# Fitting a nanobody to an acyl carrier protein

The surface this nanobody covers is a mostly helical patch on an acyl carrier protein from Hyphomicrobiales, where nonpolar side chains lie among glutamates and hydroxyl groups.

The target sequence: MTDEDIRRLIAEALRYAAVPHFRDSDVEAAFVAGARDIAVRDLDIDSLASMELCIAIETSTGVSIVPGDLVSIASLGQLVDRVRGG

The starting nanobody: EVQLQESGGGLVQAGGSLRLSCAASGSISSINAMGWYRQAPGKQREVVAVITRKGTAYYVDSVKGRFTISRDNAKNTVYLQMNSLKPEDTAVYYCNVFWYDGGLGQEWGKGTLVTVSS

All structures here are computed, so every effect on binding is a prediction rather than a measurement. Numbering runs sequentially along each chain, not by an antibody scheme. Each variant edits the running best binder, in or beside its binding loops, CDR1 to CDR3.

## Leucine for Thr52

Does leucine in place of Thr52 impair binding? Yes, predicted binding is severely impaired. In CDR2, threonine rests against the target's Glu58 and hydrogen bonds to it. Leucine is larger and has no hydroxyl, but the variant cannot be placed reliably on the target, so the cause stays open. The starting design remains the running best.

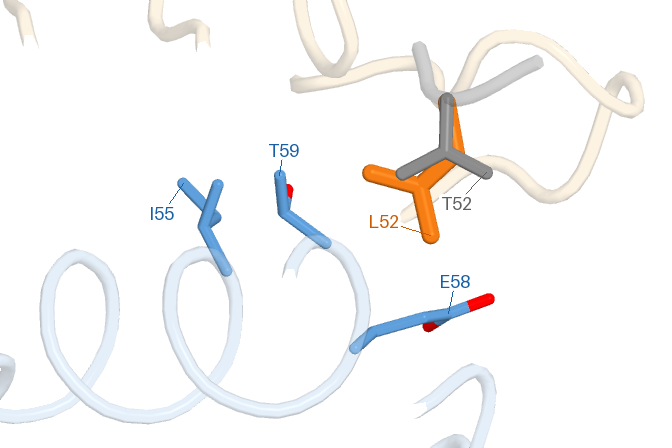
Leucine (orange) in place of Thr52 (gray), with target Ile55, Glu58 and Thr59 (blue). Only one of the repeated predictions is pictured each time, with dashes for its possible hydrogen bonds; the text goes by what most predictions agree on, which may be fewer bonds.

## Methionine for Thr52, histidine for Tyr58, leucine for Phe98

Is the interaction likely to be reinforced by methionine in place of Thr52, histidine in place of Tyr58 and leucine in place of Phe98? Yes, it is predicted to be greatly reinforced, and all three edits carry forward.

Binder positions 52, 56 and 58 lose their hydrogen bonds to target Glu58, while Met52 lies against both that glutamate and Ile55. His58 keeps target Met51 and Ile55, trading Cys54 and Pro67 for Val66. In CDR3, Leu98 keeps target Tyr16 and trades Ile55 for Thr59. Nonpolar fit may matter more than bonds to a glutamate that water can also satisfy, though no single edit can take the credit.

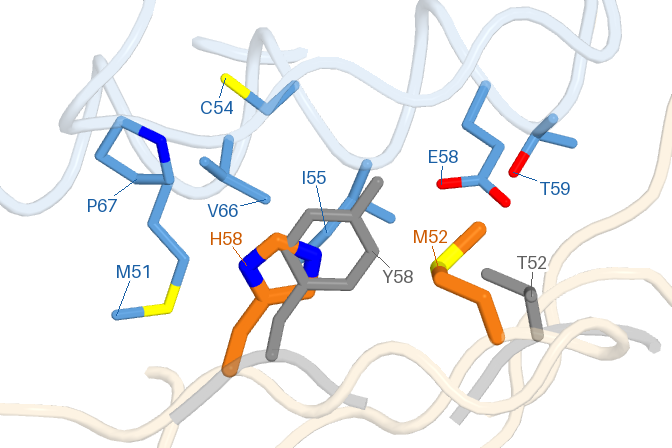
Histidine in place of Tyr58 and methionine in place of Thr52, with target Met51, Ile55, Glu58 and Val66.

## Tryptophan for Tyr100

Can you tell whether tryptophan in place of Tyr100 improves or worsens binding? It worsens predicted binding sharply. This CDR3 tyrosine sits against target Leu9, Thr59 and Ser60; tryptophan exchanges Thr59 for Glu12. The larger ring probably fits this spot less well.

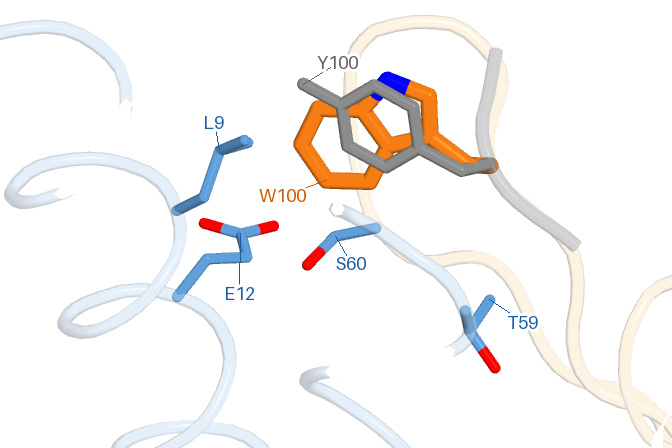
Tryptophan in place of Tyr100, with target Leu9, Glu12, Thr59 and Ser60.

## Arginine for Asn96

What does arginine in place of Asn96 do to affinity? It leaves predicted affinity about the same and is not kept. Asparagine, in CDR3, only grazes target Tyr16; arginine hydrogen bonds to it and forms a salt bridge with target Glu52. However, binder Tyr37 loses its own bond to Tyr16, which may cancel the gain.

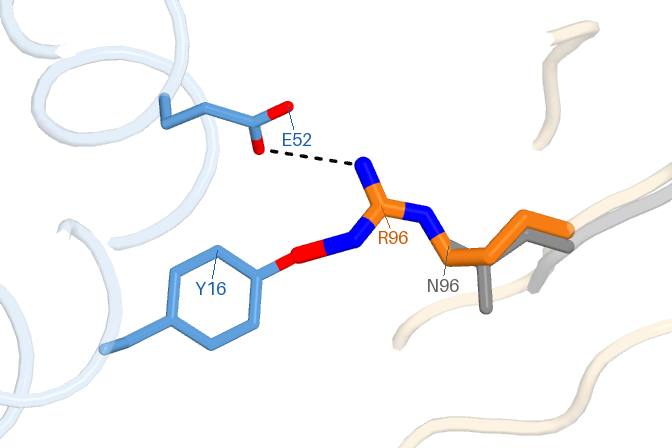
Arginine in place of Asn96, with target Tyr16 and Glu52.

## Proline for Ala33, leucine for Tyr59, histidine for Tyr100

Do proline in place of Ala33, leucine in place of Tyr59 and histidine in place of Tyr100 weaken or strengthen binding? They greatly weaken modelled binding, leaving no dependable complex. Ala33 and Tyr59 hardly reach the target, so losing Tyr100's fit against target Leu9, Thr59 and Ser60 is one suspect. Proline could also distort CDR1.

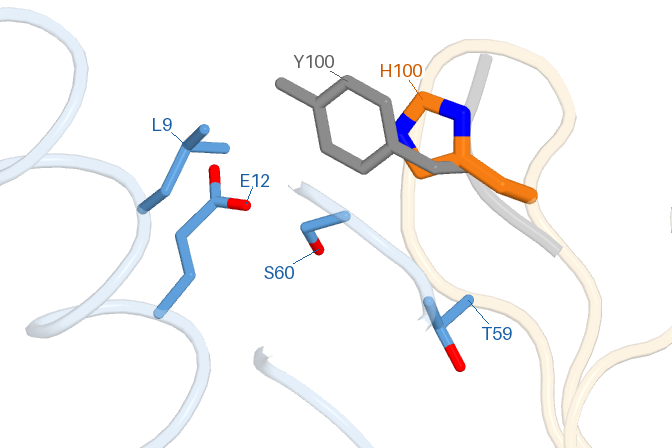
Histidine in place of Tyr100, with target Leu9, Thr59 and Ser60.

## Lysine for Thr56, phenylalanine for Tyr59, methionine for Gly103

Do lysine in place of Thr56, phenylalanine in place of Tyr59 and methionine in place of Gly103 impair binding? Yes, predicted binding is impaired. Lys56 turns a faint contact with target Ser64 into a hydrogen bond, while the other edited residues stay peripheral. Binder Lys54 loses its bond to the backbone of target Gly62, but contacts form elsewhere, so the decline has no clear explanation.

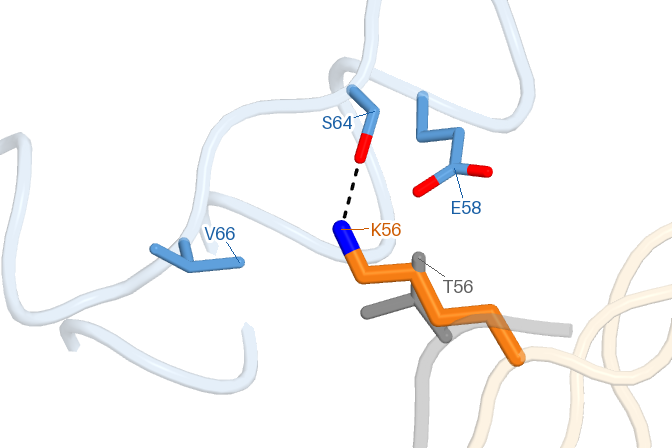
Lysine in place of Thr56, with target Glu58, Ser64 and Val66.

## Isoleucine for Val50, leucine for His58, histidine for Leu104

Is the interaction likely to be reinforced by isoleucine in place of Val50, leucine in place of His58 and histidine in place of Leu104? No, it is predicted to be badly undermined. In the running best, Val50 and His58 cover target Ile55, while Leu104 lies against target Glu12, Tyr16 and Thr59, its backbone bonded to Glu12. Polar histidine may suit that niche poorly, but there is no trustworthy arrangement to inspect.

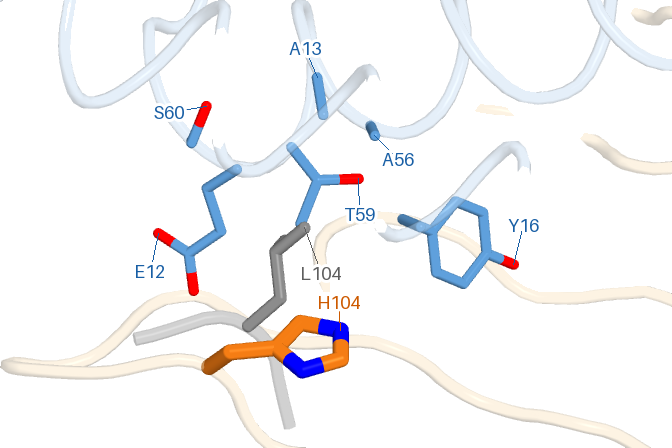
Histidine in place of Leu104, overlaid on the earlier design's pose, with target Glu12, Tyr16 and Thr59.

## Tyrosine for Lys54, glutamine for Trp99, lysine for Gly103

Can you tell whether tyrosine in place of Lys54, glutamine in place of Trp99 and lysine in place of Gly103 improve or worsen binding? They worsen it considerably in the prediction. Position 54 loses its hydrogen bond to the backbone of target Gly62, and binder Met52 leaves target Ile55, although Leu98 picks it up. Positions 99 and 103 remain marginal contacts, so any effect of theirs may come through the shape of CDR3.

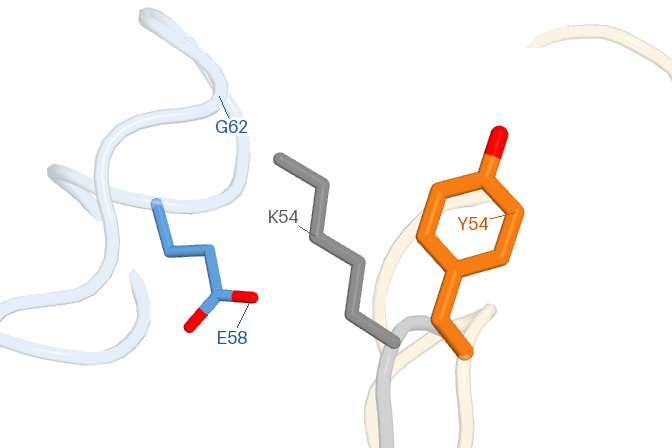
Tyrosine in place of Lys54, with target Glu58 and Gly62.

## Arginine for Gly105

What does arginine in place of Gly105 do to affinity? It raises predicted affinity and joins the running best. Neither residue holds a steady contact with the target, and binder Tyr37 loses its hydrogen bond to target Glu52, so contacts do not explain the gain. Arginine might restrain CDR3 or complement the acidic target from a distance.

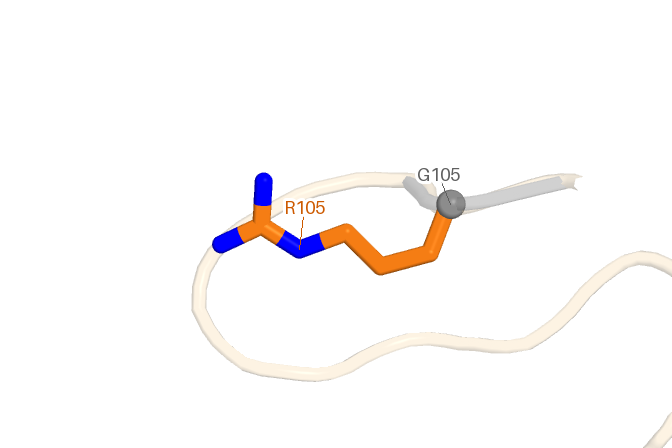
Arginine in place of Gly105, with no target residue near enough to draw.

## Leucine for Tyr100

Does leucine in place of Tyr100 weaken or strengthen binding? It weakens computed binding drastically. Leucine keeps target Ser60 but loses Leu9 and Thr59, and a restored bond from binder Tyr37 to target Glu52 does not compensate. With tryptophan also faring poorly, this site seems to prefer tyrosine's particular reach and shape.

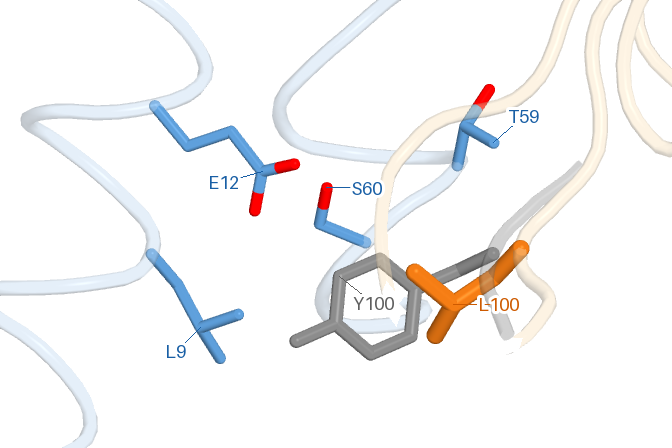
Leucine in place of Tyr100, with target Leu9, Thr59 and Ser60.

## Tryptophan for Leu98, isoleucine for Tyr100, histidine for Leu104

Do tryptophan in place of Leu98, isoleucine in place of Tyr100 and histidine in place of Leu104 impair binding? Yes, predicted binding suffers heavily, and no convincing complex emerges. The original side chains surround target Thr59 and extend to Leu9, Glu12 and Tyr16. Reshaping them together probably dismantles CDR3's fit.

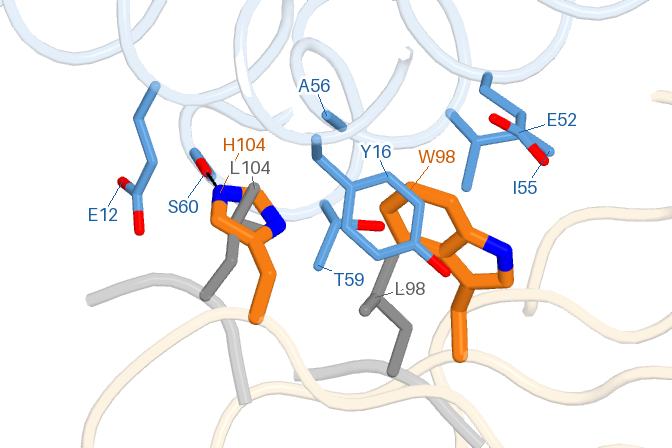
Histidine in place of Leu104 and tryptophan in place of Leu98, with target Glu12, Tyr16 and Thr59.

## Phenylalanine for Val50, serine for Leu98, leucine for Gln106

Is the interaction likely to be reinforced by phenylalanine in place of Val50, serine in place of Leu98 and leucine in place of Gln106? No, it is expected to be strongly undermined. Ser98 hydrogen bonds to target Thr59 but gives up leucine's packing there and on Tyr16, which binder Leu106 now meets more closely. Phe50 retains target Ile55, yet binder His58 loses it and Tyr100 leaves target Thr59. Added bulk at 50 and a hollow at 98 may unsettle their neighbors.

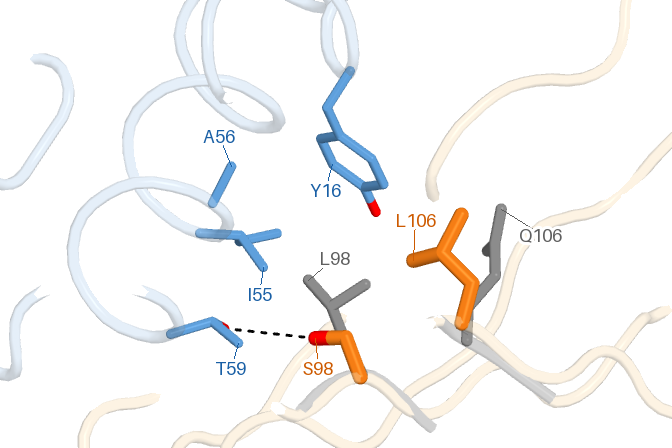
Serine in place of Leu98 and leucine in place of Gln106, with target Tyr16, Ile55 and Thr59.

## Asparagine for Val50, tyrosine for Leu98, alanine for Leu104

Can you tell whether asparagine in place of Val50, tyrosine in place of Leu98 and alanine in place of Leu104 improve or worsen binding? They make predicted binding much worse. The aliphatic side chains covering target Ile55, Tyr16 and Thr59 give way to a polar amide, a bulky ring and a methyl group. That plausibly spoils the nonpolar fit, though the variant's placement is too uncertain to tell.

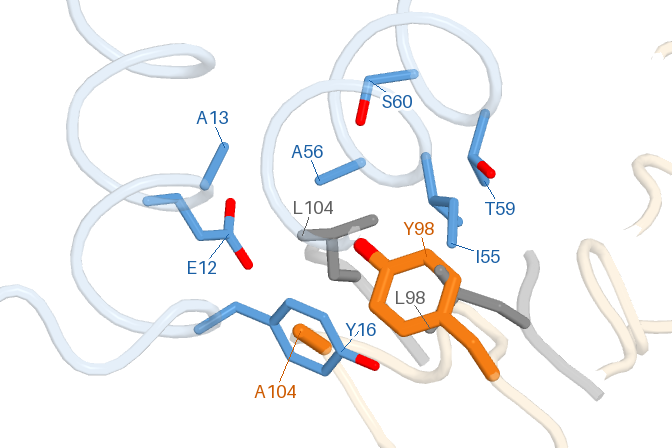
Tyrosine in place of Leu98 and alanine in place of Leu104, with target Tyr16, Ile55 and Thr59.

## Asparagine for Arg53

What does asparagine in place of Arg53 do to affinity? It raises computed affinity and carries forward. Neither side chain makes lasting contact with the target from this CDR2 position. In CDR1, Ile31 settles against target Thr59 and Gly62, while binder Asn32 and Tyr100 stop packing against Thr59. The benefit may be indirect, through a rearrangement of the loops.

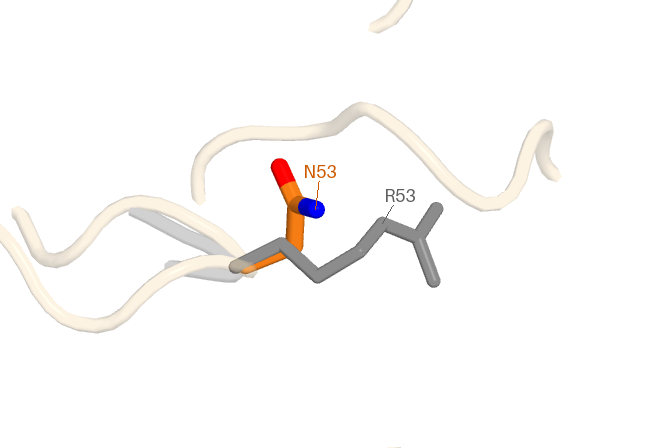
Asparagine in place of Arg53, with no target residue near enough to draw.

## Threonine for Ile31, aspartate for Leu98, phenylalanine for Leu104

Do threonine in place of Ile31, aspartate in place of Leu98 and phenylalanine in place of Leu104 weaken or strengthen binding? They weaken predicted binding markedly. Thr31 loses target Gly62, and Phe104 spreads more widely but drops the backbone bond to target Glu12. Asp98 bonds to target Tyr16 and brings a charge against Ile55, which binder Met52 and His58 both leave. Burying a carboxylate on an acidic target is probably costly.

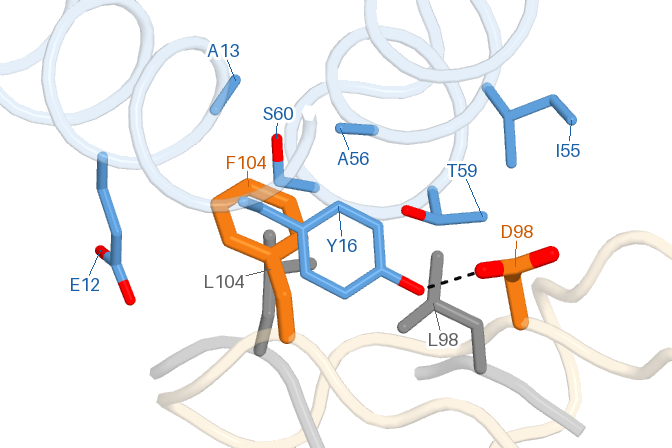
Phenylalanine in place of Leu104 and aspartate in place of Leu98, with target Glu12, Tyr16 and Ile55.

## Glycine for Ala33

Does glycine in place of Ala33 impair binding? Yes, modelled binding is impaired. Alanine brushes target Ile55 and Thr59, whereas glycine brushes only Thr59. Removing the methyl group may leave a small gap or loosen CDR1.

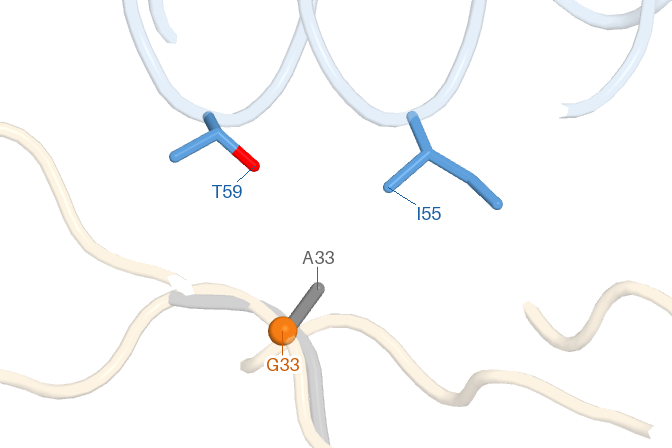
Glycine in place of Ala33, with target Ile55 and Thr59.

## Arginine for Leu98, proline for Tyr100, alanine for Gly103

Is the interaction likely to be reinforced by arginine in place of Leu98, proline in place of Tyr100 and alanine in place of Gly103? No, it is predicted to be seriously undermined. Arg98 gains a salt bridge with target Glu52 but leaves Tyr16, Pro100 no longer reaches target Leu9, and Ala103 stays peripheral. The binder shifts, and its Ile31 loses target Thr59 and Gly62. New polar bonds apparently cannot repay the lost packing.

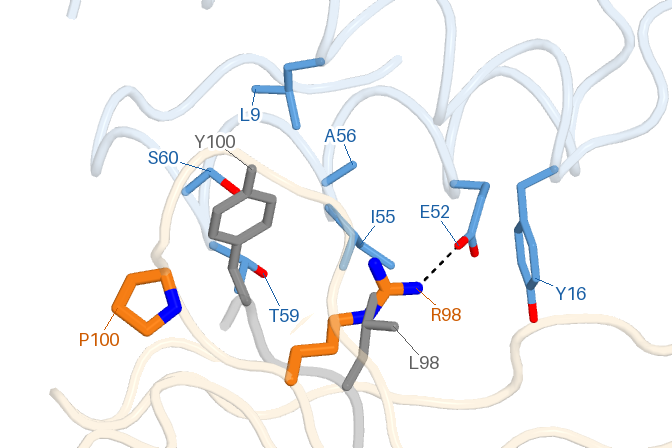
Arginine in place of Leu98 and proline in place of Tyr100, with target Leu9, Tyr16 and Glu52.

## Phenylalanine for Tyr59

Can you tell whether phenylalanine in place of Tyr59 improves or worsens binding? It worsens predicted binding. Either ring only skims target Met51, so the direct contact explains little. Elsewhere, binder Ile31 loses target Thr59 and Gly62 as other contacts form, suggesting that the hydroxyl helps position the binder indirectly.

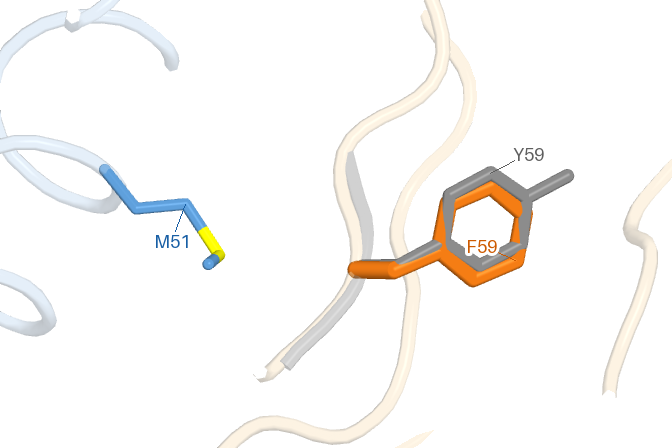
Phenylalanine in place of Tyr59, with target Met51.

## What this target wants from a binder

The best design has methionine in place of Thr52, asparagine in place of Arg53, histidine in place of Tyr58, leucine in place of Phe98 and arginine in place of Gly105. It is predicted to bind far better than the start, with a confidently modelled interface.

Its sequence: EVQLQESGGGLVQAGGSLRLSCAASGSISSINAMGWYRQAPGKQREVVAVIMNKGTAHYVDSVKGRFTISRDNAKNTVYLQMNSLKPEDTAVYYCNVLWYDGGLRQEWGKGTLVTVSS

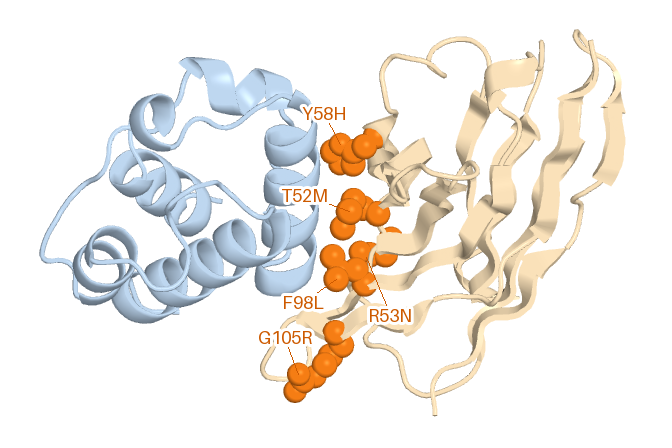
The final complex, with the target pale blue, the binder pale orange and side chains that differ from the start as orange spheres.

The predictions favor a largely nonpolar cover over target Met51, Ile55 and Thr59, supplied by the binder's aliphatic Ile31, Val47 and Val50, flexible Met52 and the compact ring of His58. In CDR3 they favor leucines at 98 and 104 against target Tyr16 and Thr59, and tyrosine at 100 against target Leu9 and Ser60. Hydrogen bonds complete the interface, from framework Tyr37 to target Tyr16 and from the backbone of Leu104 to target Glu12.

Away from the main contacts, they favor Ala33, Asn53, Tyr59 and Arg105 in the binder. They argue against replacing Tyr100 and, on evidence from combined edits only, against polar, charged or much larger side chains at 50, 98 and 104. In these models, a new hydrogen bond or salt bridge is a poor exchange for packing that already fits.